Editing an antibody against ribosomal protein uS10

The target is small ribosomal subunit protein uS10 from the TACK group, possibly a single domain of it: MTEILRIELVSVNPESLEKVSRMFKEIADKMGVRVKGPIPLPTKRLRVTALRNPSGEGTNRYDKYELRIHKRIIDIPNPDERYIRSIMGITLPDDVKISIVLM

The starting antibody Fv, with heavy (H:) and light (L:) chains each numbered sequentially: VH: QVQLQQSGTELKKPGASVKISCKATGYTFTEYEMEWIKQRPGHGLEWIGEILPYDGDTNYNENFKGKATFTANTSSNTVYMQLSSLTSEDSAVYYCARDDVEIGFDYWGQGTLVTVSA VL: DIVMTQSQKFMSTSVGDRVSVTCKASQNIKGFLAWYQEKPGQSPKTLIYSATKRFSGVPDRFTGSASGTDFTLTITNVQSEDLAEYFCQQYSNYPDTFGGGTKLEIK

Modelled complex:
Amino acid sequence: MTEILRIELVSVNPESLEKVSRMFKEIADKMGVRVKGPIPLPTKRLRVTALRNPSGEGTNRYDKYELRIHKRIIDIPNPDERYIRSIMGITLPDDVKISIVLM
Amino acid sequence: QVQLQQSGTELKKPGASVKISCKATGYTFTEYEMEWIKQRPGHGLEWIGEILPYDGDTNYNENFKGKATFTANTSSNTVYMQLSSLTSEDSAVYYCARDDVEIGFDYWGQGTLVTVSA
Amino acid sequence: DIVMTQSQKFMSTSVGDRVSVTCKASQNIKGFLAWYQEKPGQSPKTLIYSATKRFSGVPDRFTGSASGTDFTLTITNVQSEDLAEYFCQQYSNYPDTFGGGTKLEIK
């Protein structure tokens, strides 16, 4: 039965995602590991409306804030233990979250 | 429906170059690697390499490094393969195919015949 | 590189028969094996992926099986339209590699 390891990278900073994606692909190239992606997933947008002036006279005014959450996936068919160990040793930027799913 | 439409037959002289196109429709072009495969009578099928249109990243079979070059145009959903310094050994049918990580080459183009003769 | 070997280059069978095409990998490919059918004058079509799974639209009479590094495409109730060349391919490791092909003739 074939196993595919999906690495999901999540960040508010798309430059950090591209940097980490490139590192993962460069390690794969050095080891001859088959890697597919990175593939961008739809950007999640979180919006918050906050009262600008909480008290006082007159009409209330609001500020709108938007947080953009970017996501990339990298698929590794036939997961190589050496590759997994190598990427676990990488220090990720604080703004990049990684999750790994076995498919 | 996924379709891969390749450019037509090419007749070339030794030493020339050729550029073959593969236009993709029916799916999100940037989300799948595109593969190139060479078929010669008596030599079977040979993987040339792949390109990911999202970022233009390529992987080449060592046997084709310096021979084949891939590019992609995301505005036209088209990938290209250029073959340089043609010899009679380059006479073949060339296929593009879409790669799916689970299925492998799930959809193939119709093939492009390249004939190299003096 | 992983070598894929199809030891039978030609096979002959009759309509209604069962035939098996074999393919051997030079190392463990963990089931990342596809079978393709190439009919005369047509491009290859995917039959089987992941060694045992049928691609969309492929008839039930095509089945894939695996034992270690030995892979088999079995065609039951062979039909005249099954006249084709059959290739295996591994997609476990770069470079992707193909078997040499098996031409199936229908009497």

All structures and outcomes here are computed, not measured, and real binding may differ.

Is binding preserved with E to R at position H:33 and E to V at position H:102? Prediction: no, it is greatly reduced. H:E33, in CDR-H1, lies against target K36 and hydrogen-bonds to the backbone of target G37, while H:E102, in CDR-H3, touches target I4. The variant cannot be placed reliably. Arginine beside a lysine suggests charge repulsion, but either edit could be responsible.

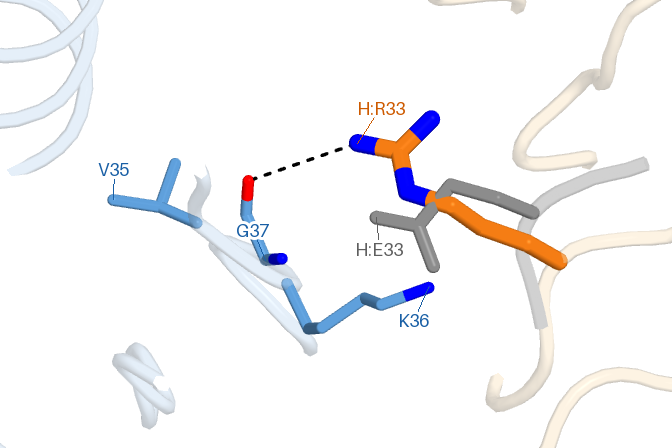
E to R at H:33 near target V35, K36 and G37, with the old side chain gray, the new one orange and the target blue. Throughout, dashed lines are the polar contacts of just the one model drawn; some don't hold up in repeat predictions, and the text doesn't count them.

In which direction do Y to H at position H:54 and F to W at position L:32 push binding? Prediction: sharply downward. H:Y54, in CDR-H2, hydrogen-bonds to target E18 and R72 and rests against P40. L:F32, in CDR-L1, covers target T2, I4, P77 and N78. No dependable complex emerges. One ring becomes smaller and more polar, the other bulkier, and this step cannot separate their effects.

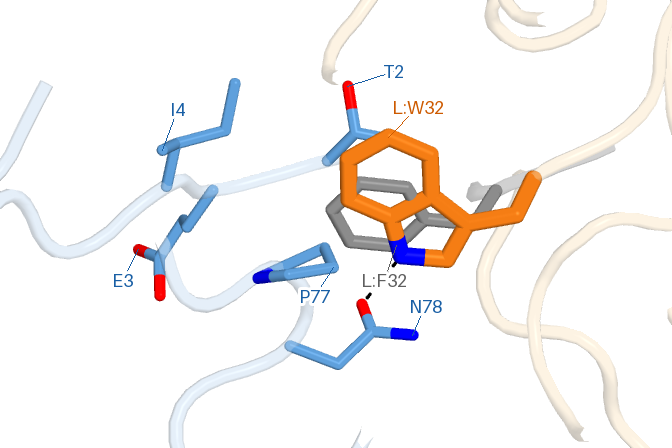
F to W at L:32, with target T2, E3, I4, P77 and N78.

Is a variant with Y to D at position H:54 and G to Q at position L:31 worth synthesizing for tighter binding? Prediction: no, it probably binds much worse. Its position on the target is uncertain. Aspartate removes the ring beside target P40 and may bring negative charge near E18. Glutamine adds bulk where L:G31 only grazes target T2. Either could hurt.

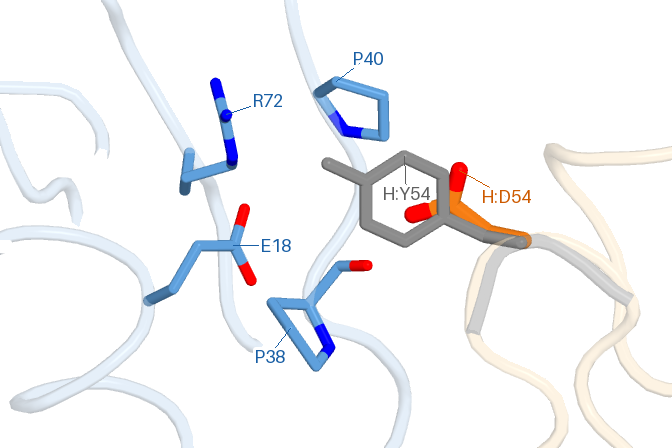
Y to D at H:54, overlaid on the earlier design's pose, with target E18, P38, P40 and R72.

Are L to D at position H:52 and Y to N at position L:91 an upgrade over the working design? Prediction: no, a large downgrade, with no trustworthy binding arrangement. H:L52, in CDR-H2, lies over target G37 and P38, a surface with little to offer a charge. L:Y91, in CDR-L3, hydrogen-bonds to target R34 through its backbone, which asparagine could also do, though the lost ring may support the loop. The blame remains unassigned.

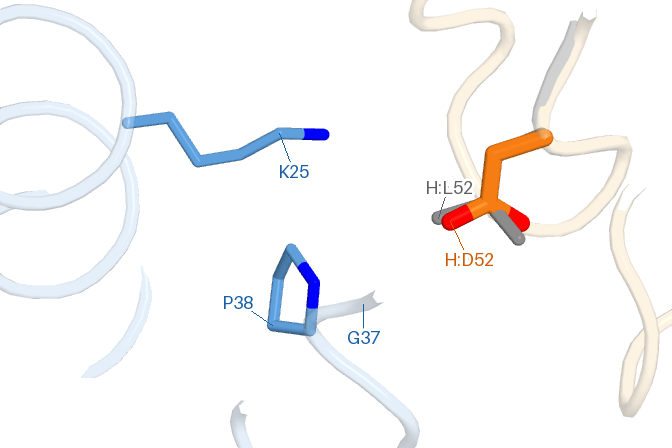
L to D at H:52, overlaid on the earlier design's pose, with target K25, G37 and P38.

Would F to R at position L:32 alone make the binder better? Prediction: probably not; it looks far worse. The phenyl ring meets a patch that includes the nonpolar target residues I4 and P77, and with arginine the antibody finds no convincing placement. A flexible, charged side chain is presumably a poor cover for that patch.

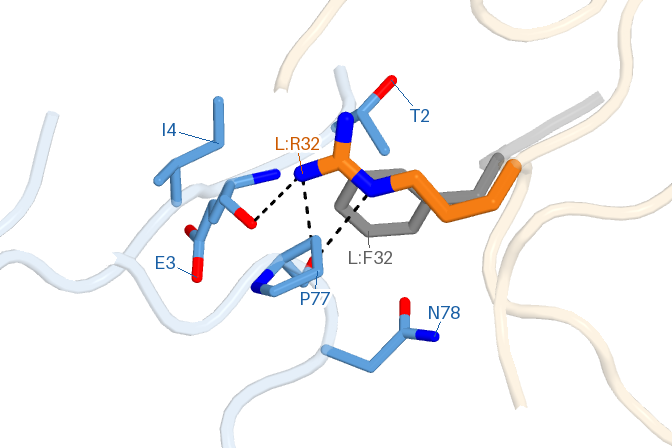
F to R at L:32 beside target T2, E3, I4, P77 and N78.

Does D to L at position H:99 make this binder stickier? Prediction: no, much less sticky. H:D99, in CDR-H3, forms salt bridges with target R34 and K36, and joins H:E35 and H:E50 in an acidic cluster around that lysine. The variant's docking is unresolved. Leucine is similar in size but cannot pair with a charge, so the carboxylate is probably what matters.

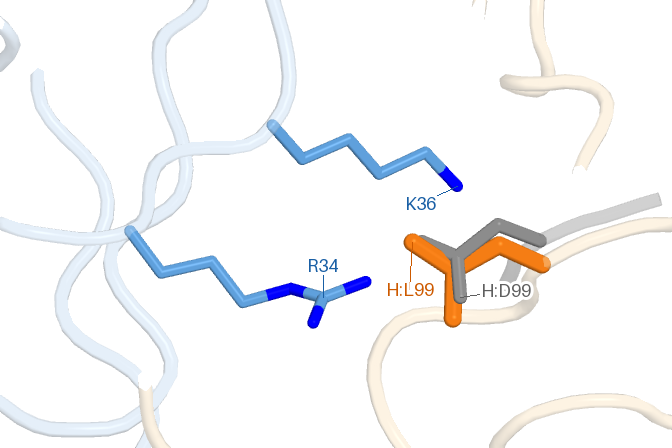
D to L at H:99, with target R34 and K36.

Is binding preserved with Y to F at position H:54? Prediction: preserved and improved. Removing the hydroxyl gives up the hydrogen bonds to target E18 and R72, yet the ring keeps P40 and now also lies against P38 and R72. Prolines and the flat end of an arginine make good partners for an aromatic face. The lost bonds may have earned little, since exposed polar groups can bond to water instead. H:F54 enters the working design.

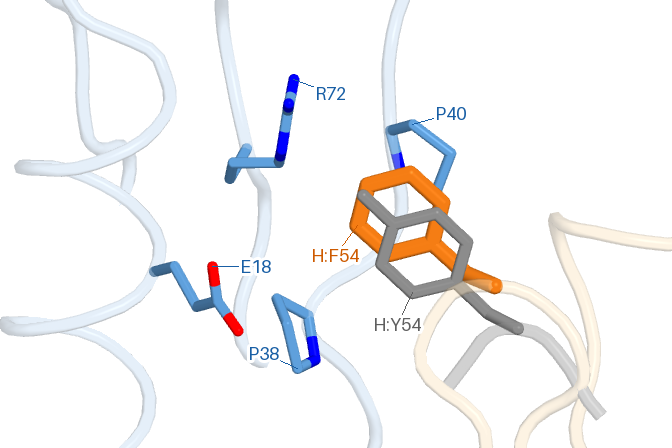
Y to F at H:54, with target E18, P38, P40 and R72.

In which direction does F to L at position H:54 push binding? Prediction: steeply downward. Leucine is still hydrophobic, but where phenylalanine sits against target P38, P40 and R72, the variant yields no reliable complex. The site seems to need the breadth and flatness of a six-membered ring, which also fits the earlier histidine and aspartate variants.

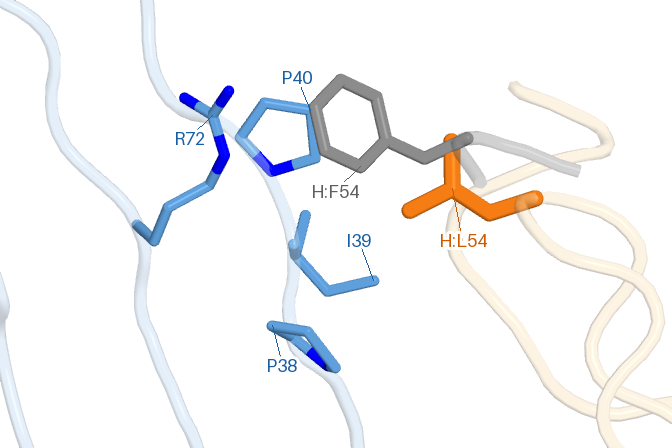
F to L at H:54, with target P38, I39, P40 and R72.

Is F to Q at position L:32 worth synthesizing for tighter binding? Prediction: no, it probably binds far worse, and its placement is in doubt. Glutamine could in principle hydrogen-bond to target T2 or N78, but offers little nonpolar surface to I4 and P77. Since it is neutral, arginine's charge is unlikely to be the whole problem here; losing the ring is the common thread.

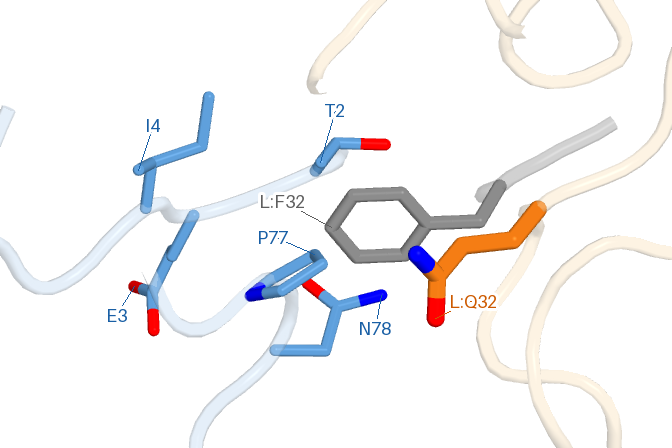
F to Q at L:32, with target T2, E3, I4, P77 and N78.

Is L to D at position H:52, this time alone, an upgrade over the working design? Prediction: no, it is a severe downgrade. Leucine covers target G37 and P38, whereas the aspartate variant has no settled binding mode. A carboxylate there would probably shed water without gaining a partner. This edit is damaging by itself, which leaves the effect of the earlier L:91 edit unknown.

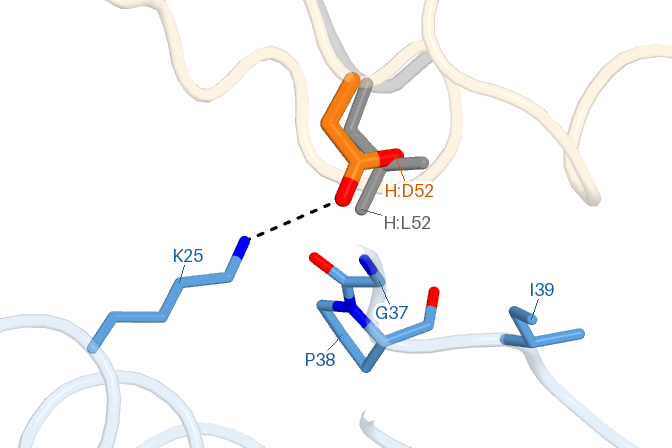
L to D at H:52, with target K25, G37, P38 and I39.

Would E to D at position H:33 with N to V at position L:93 make the binder better? Prediction: probably, yes. H:E33 touches target K36 and bonds to the G37 backbone; the shorter H:D33 trades those contacts for a salt bridge with K36. In CDR-L3, L:N93 brushes target R34 and N78, and L:V93 brushes only R34. The new charge pair is a plausible explanation, but neither edit is tested alone. Both join the working design.

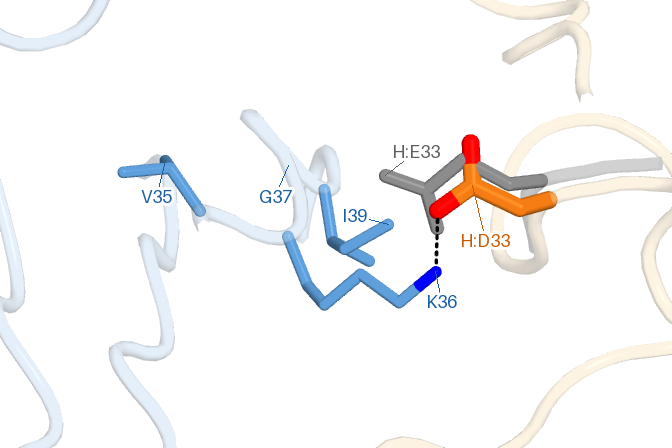
E to D at H:33, with target V35, K36, G37 and I39.

Does D to Y at position H:99 make this binder stickier? Prediction: no, far less sticky. In the current working design, H:D99 makes its salt bridge with target K36. With tyrosine, the complex cannot be modelled with confidence. An aromatic ring can lie against a lysine, but, like leucine, it apparently cannot stand in for the negative charge, and it may crowd the site too.

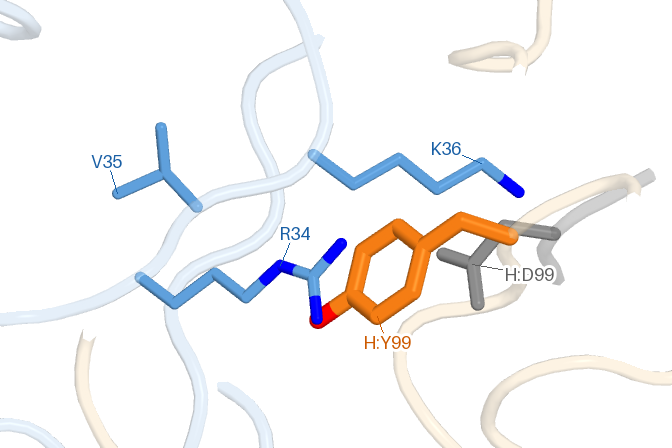
D to Y at H:99, with target R34, V35 and K36.

Is binding preserved with Y to H at position L:94? Prediction: no, it falls a long way. Both rings lie against target R34, so the direct contact survives. Elsewhere, H:D33 gains close contact with target K36, but L:D96, a neighbor in CDR-L3, loses its salt bridge with R34. The larger tyrosine may hold that arginine where the aspartate can reach it.

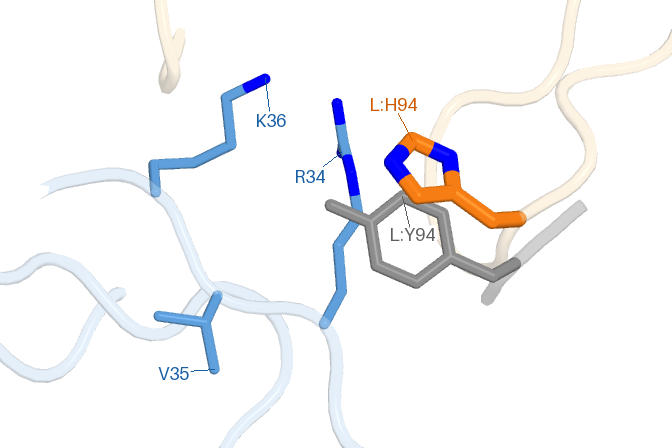
Y to H at L:94, with target R34, V35 and K36.

In which direction does F to R at position L:32 push binding in the updated working design? Prediction: strongly downward again. This time the contacts can be read. Arginine keeps target T2 and P77 and hydrogen-bonds to the backbone of E3 and P77, but leaves I4 and N78. L:S50 also loses its hydrogen bond to T2. The new polar contacts apparently do not repay the loss of the ring's fit.

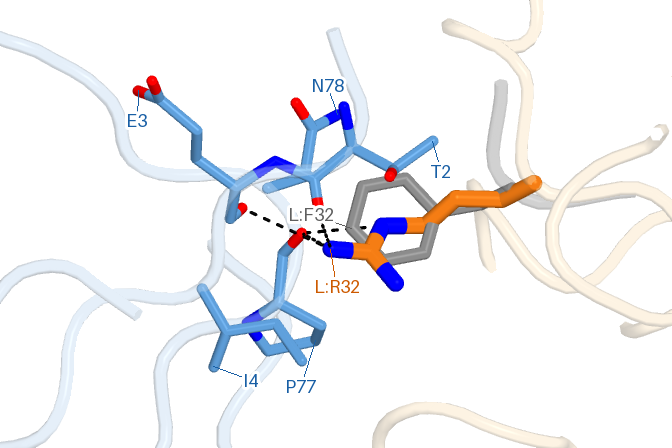
F to R at L:32, shown with target T2, E3, I4, P77 and N78.

Is a variant with T to S at position H:30 and V to A at position H:101 worth synthesizing for tighter binding? Prediction: no, it probably binds much worse. H:T30 just reaches target I39 and P40, and serine makes no lasting contact. H:V101, in CDR-H3, nestles among target I4, K36, D75 and P77, while alanine retains only K36. The space left by the missing methyl groups at H:101 is the likelier cause, though the paired edits leave that unproven.

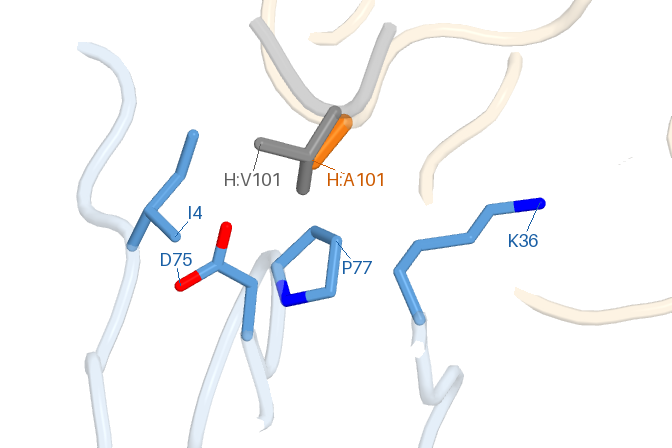
V to A at H:101, with target I4, K36, D75 and P77.

Is E to N at position H:31 an upgrade over the working design? Prediction: yes, it is an upgrade. Both side chains rest against target I39, so the contacts do not explain the gain. A neutral amide may be easier than a carboxylate to hold beside a hydrophobic residue. The edit is kept.

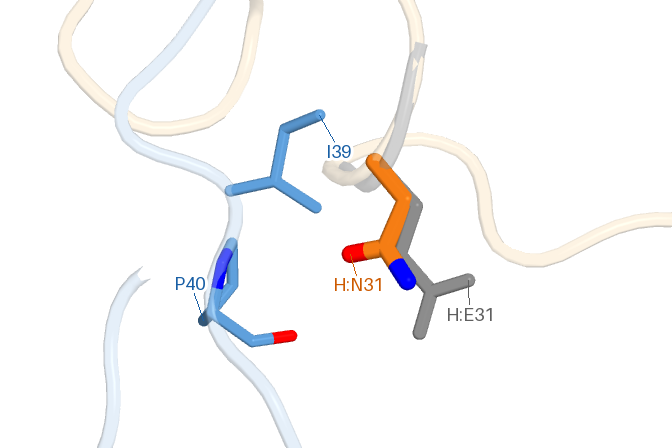
E to N at H:31, with target I39 and P40.

That working design is the best overall, with a confidently modelled interface and predicted binding far better than at the start. It carries H:N31, H:D33, H:F54 and L:V93: VH: QVQLQQSGTELKKPGASVKISCKATGYTFTNYDMEWIKQRPGHGLEWIGEILPFDGDTNYNENFKGKATFTANTSSNTVYMQLSSLTSEDSAVYYCARDDVEIGFDYWGQGTLVTVSA VL: DIVMTQSQKFMSTSVGDRVSVTCKASQNIKGFLAWYQEKPGQSPKTLIYSATKRFSGVPDRFTGSASGTDFTLTITNVQSEDLAEYFCQQYSVYPDTFGGGTKLEIK

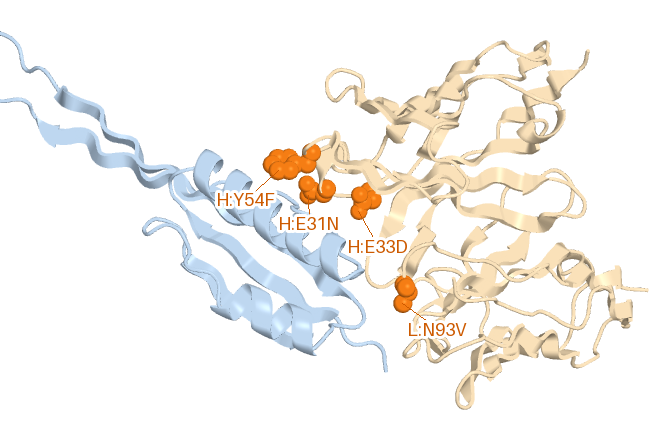
The whole final complex, with the target pale blue, the binder pale orange and side chains that differ from the start as orange spheres.

What, then, does this target want? The predictions favor acidic side chains facing its basic residues. H:D33, H:E35, H:E50 and H:D99 surround target K36, H:D55 and H:D57 pair with target K25, and L:D96 meets target R34, with L:Y94 alongside. Of these acids, only H:D99 is edited in isolation, and it tolerates neither leucine nor tyrosine.

Around those charges, the predictions favor well-fitted nonpolar side chains: leucine at H:52 over target G37 and P38, phenylalanine at H:54 against P38, P40 and R72, and phenylalanine at L:32 over I4 and P77, probably helped by valine at H:101. Beside target I39, neutral asparagine at H:31 is preferred to glutamate. They argue against removing acid near K36, putting charged or polar groups at H:52 or L:32, and shrinking the side chains at H:54 or L:94 below a six-membered ring. At both H:54 and L:32, a ring that fits is predicted to be worth more than extra hydrogen bonds.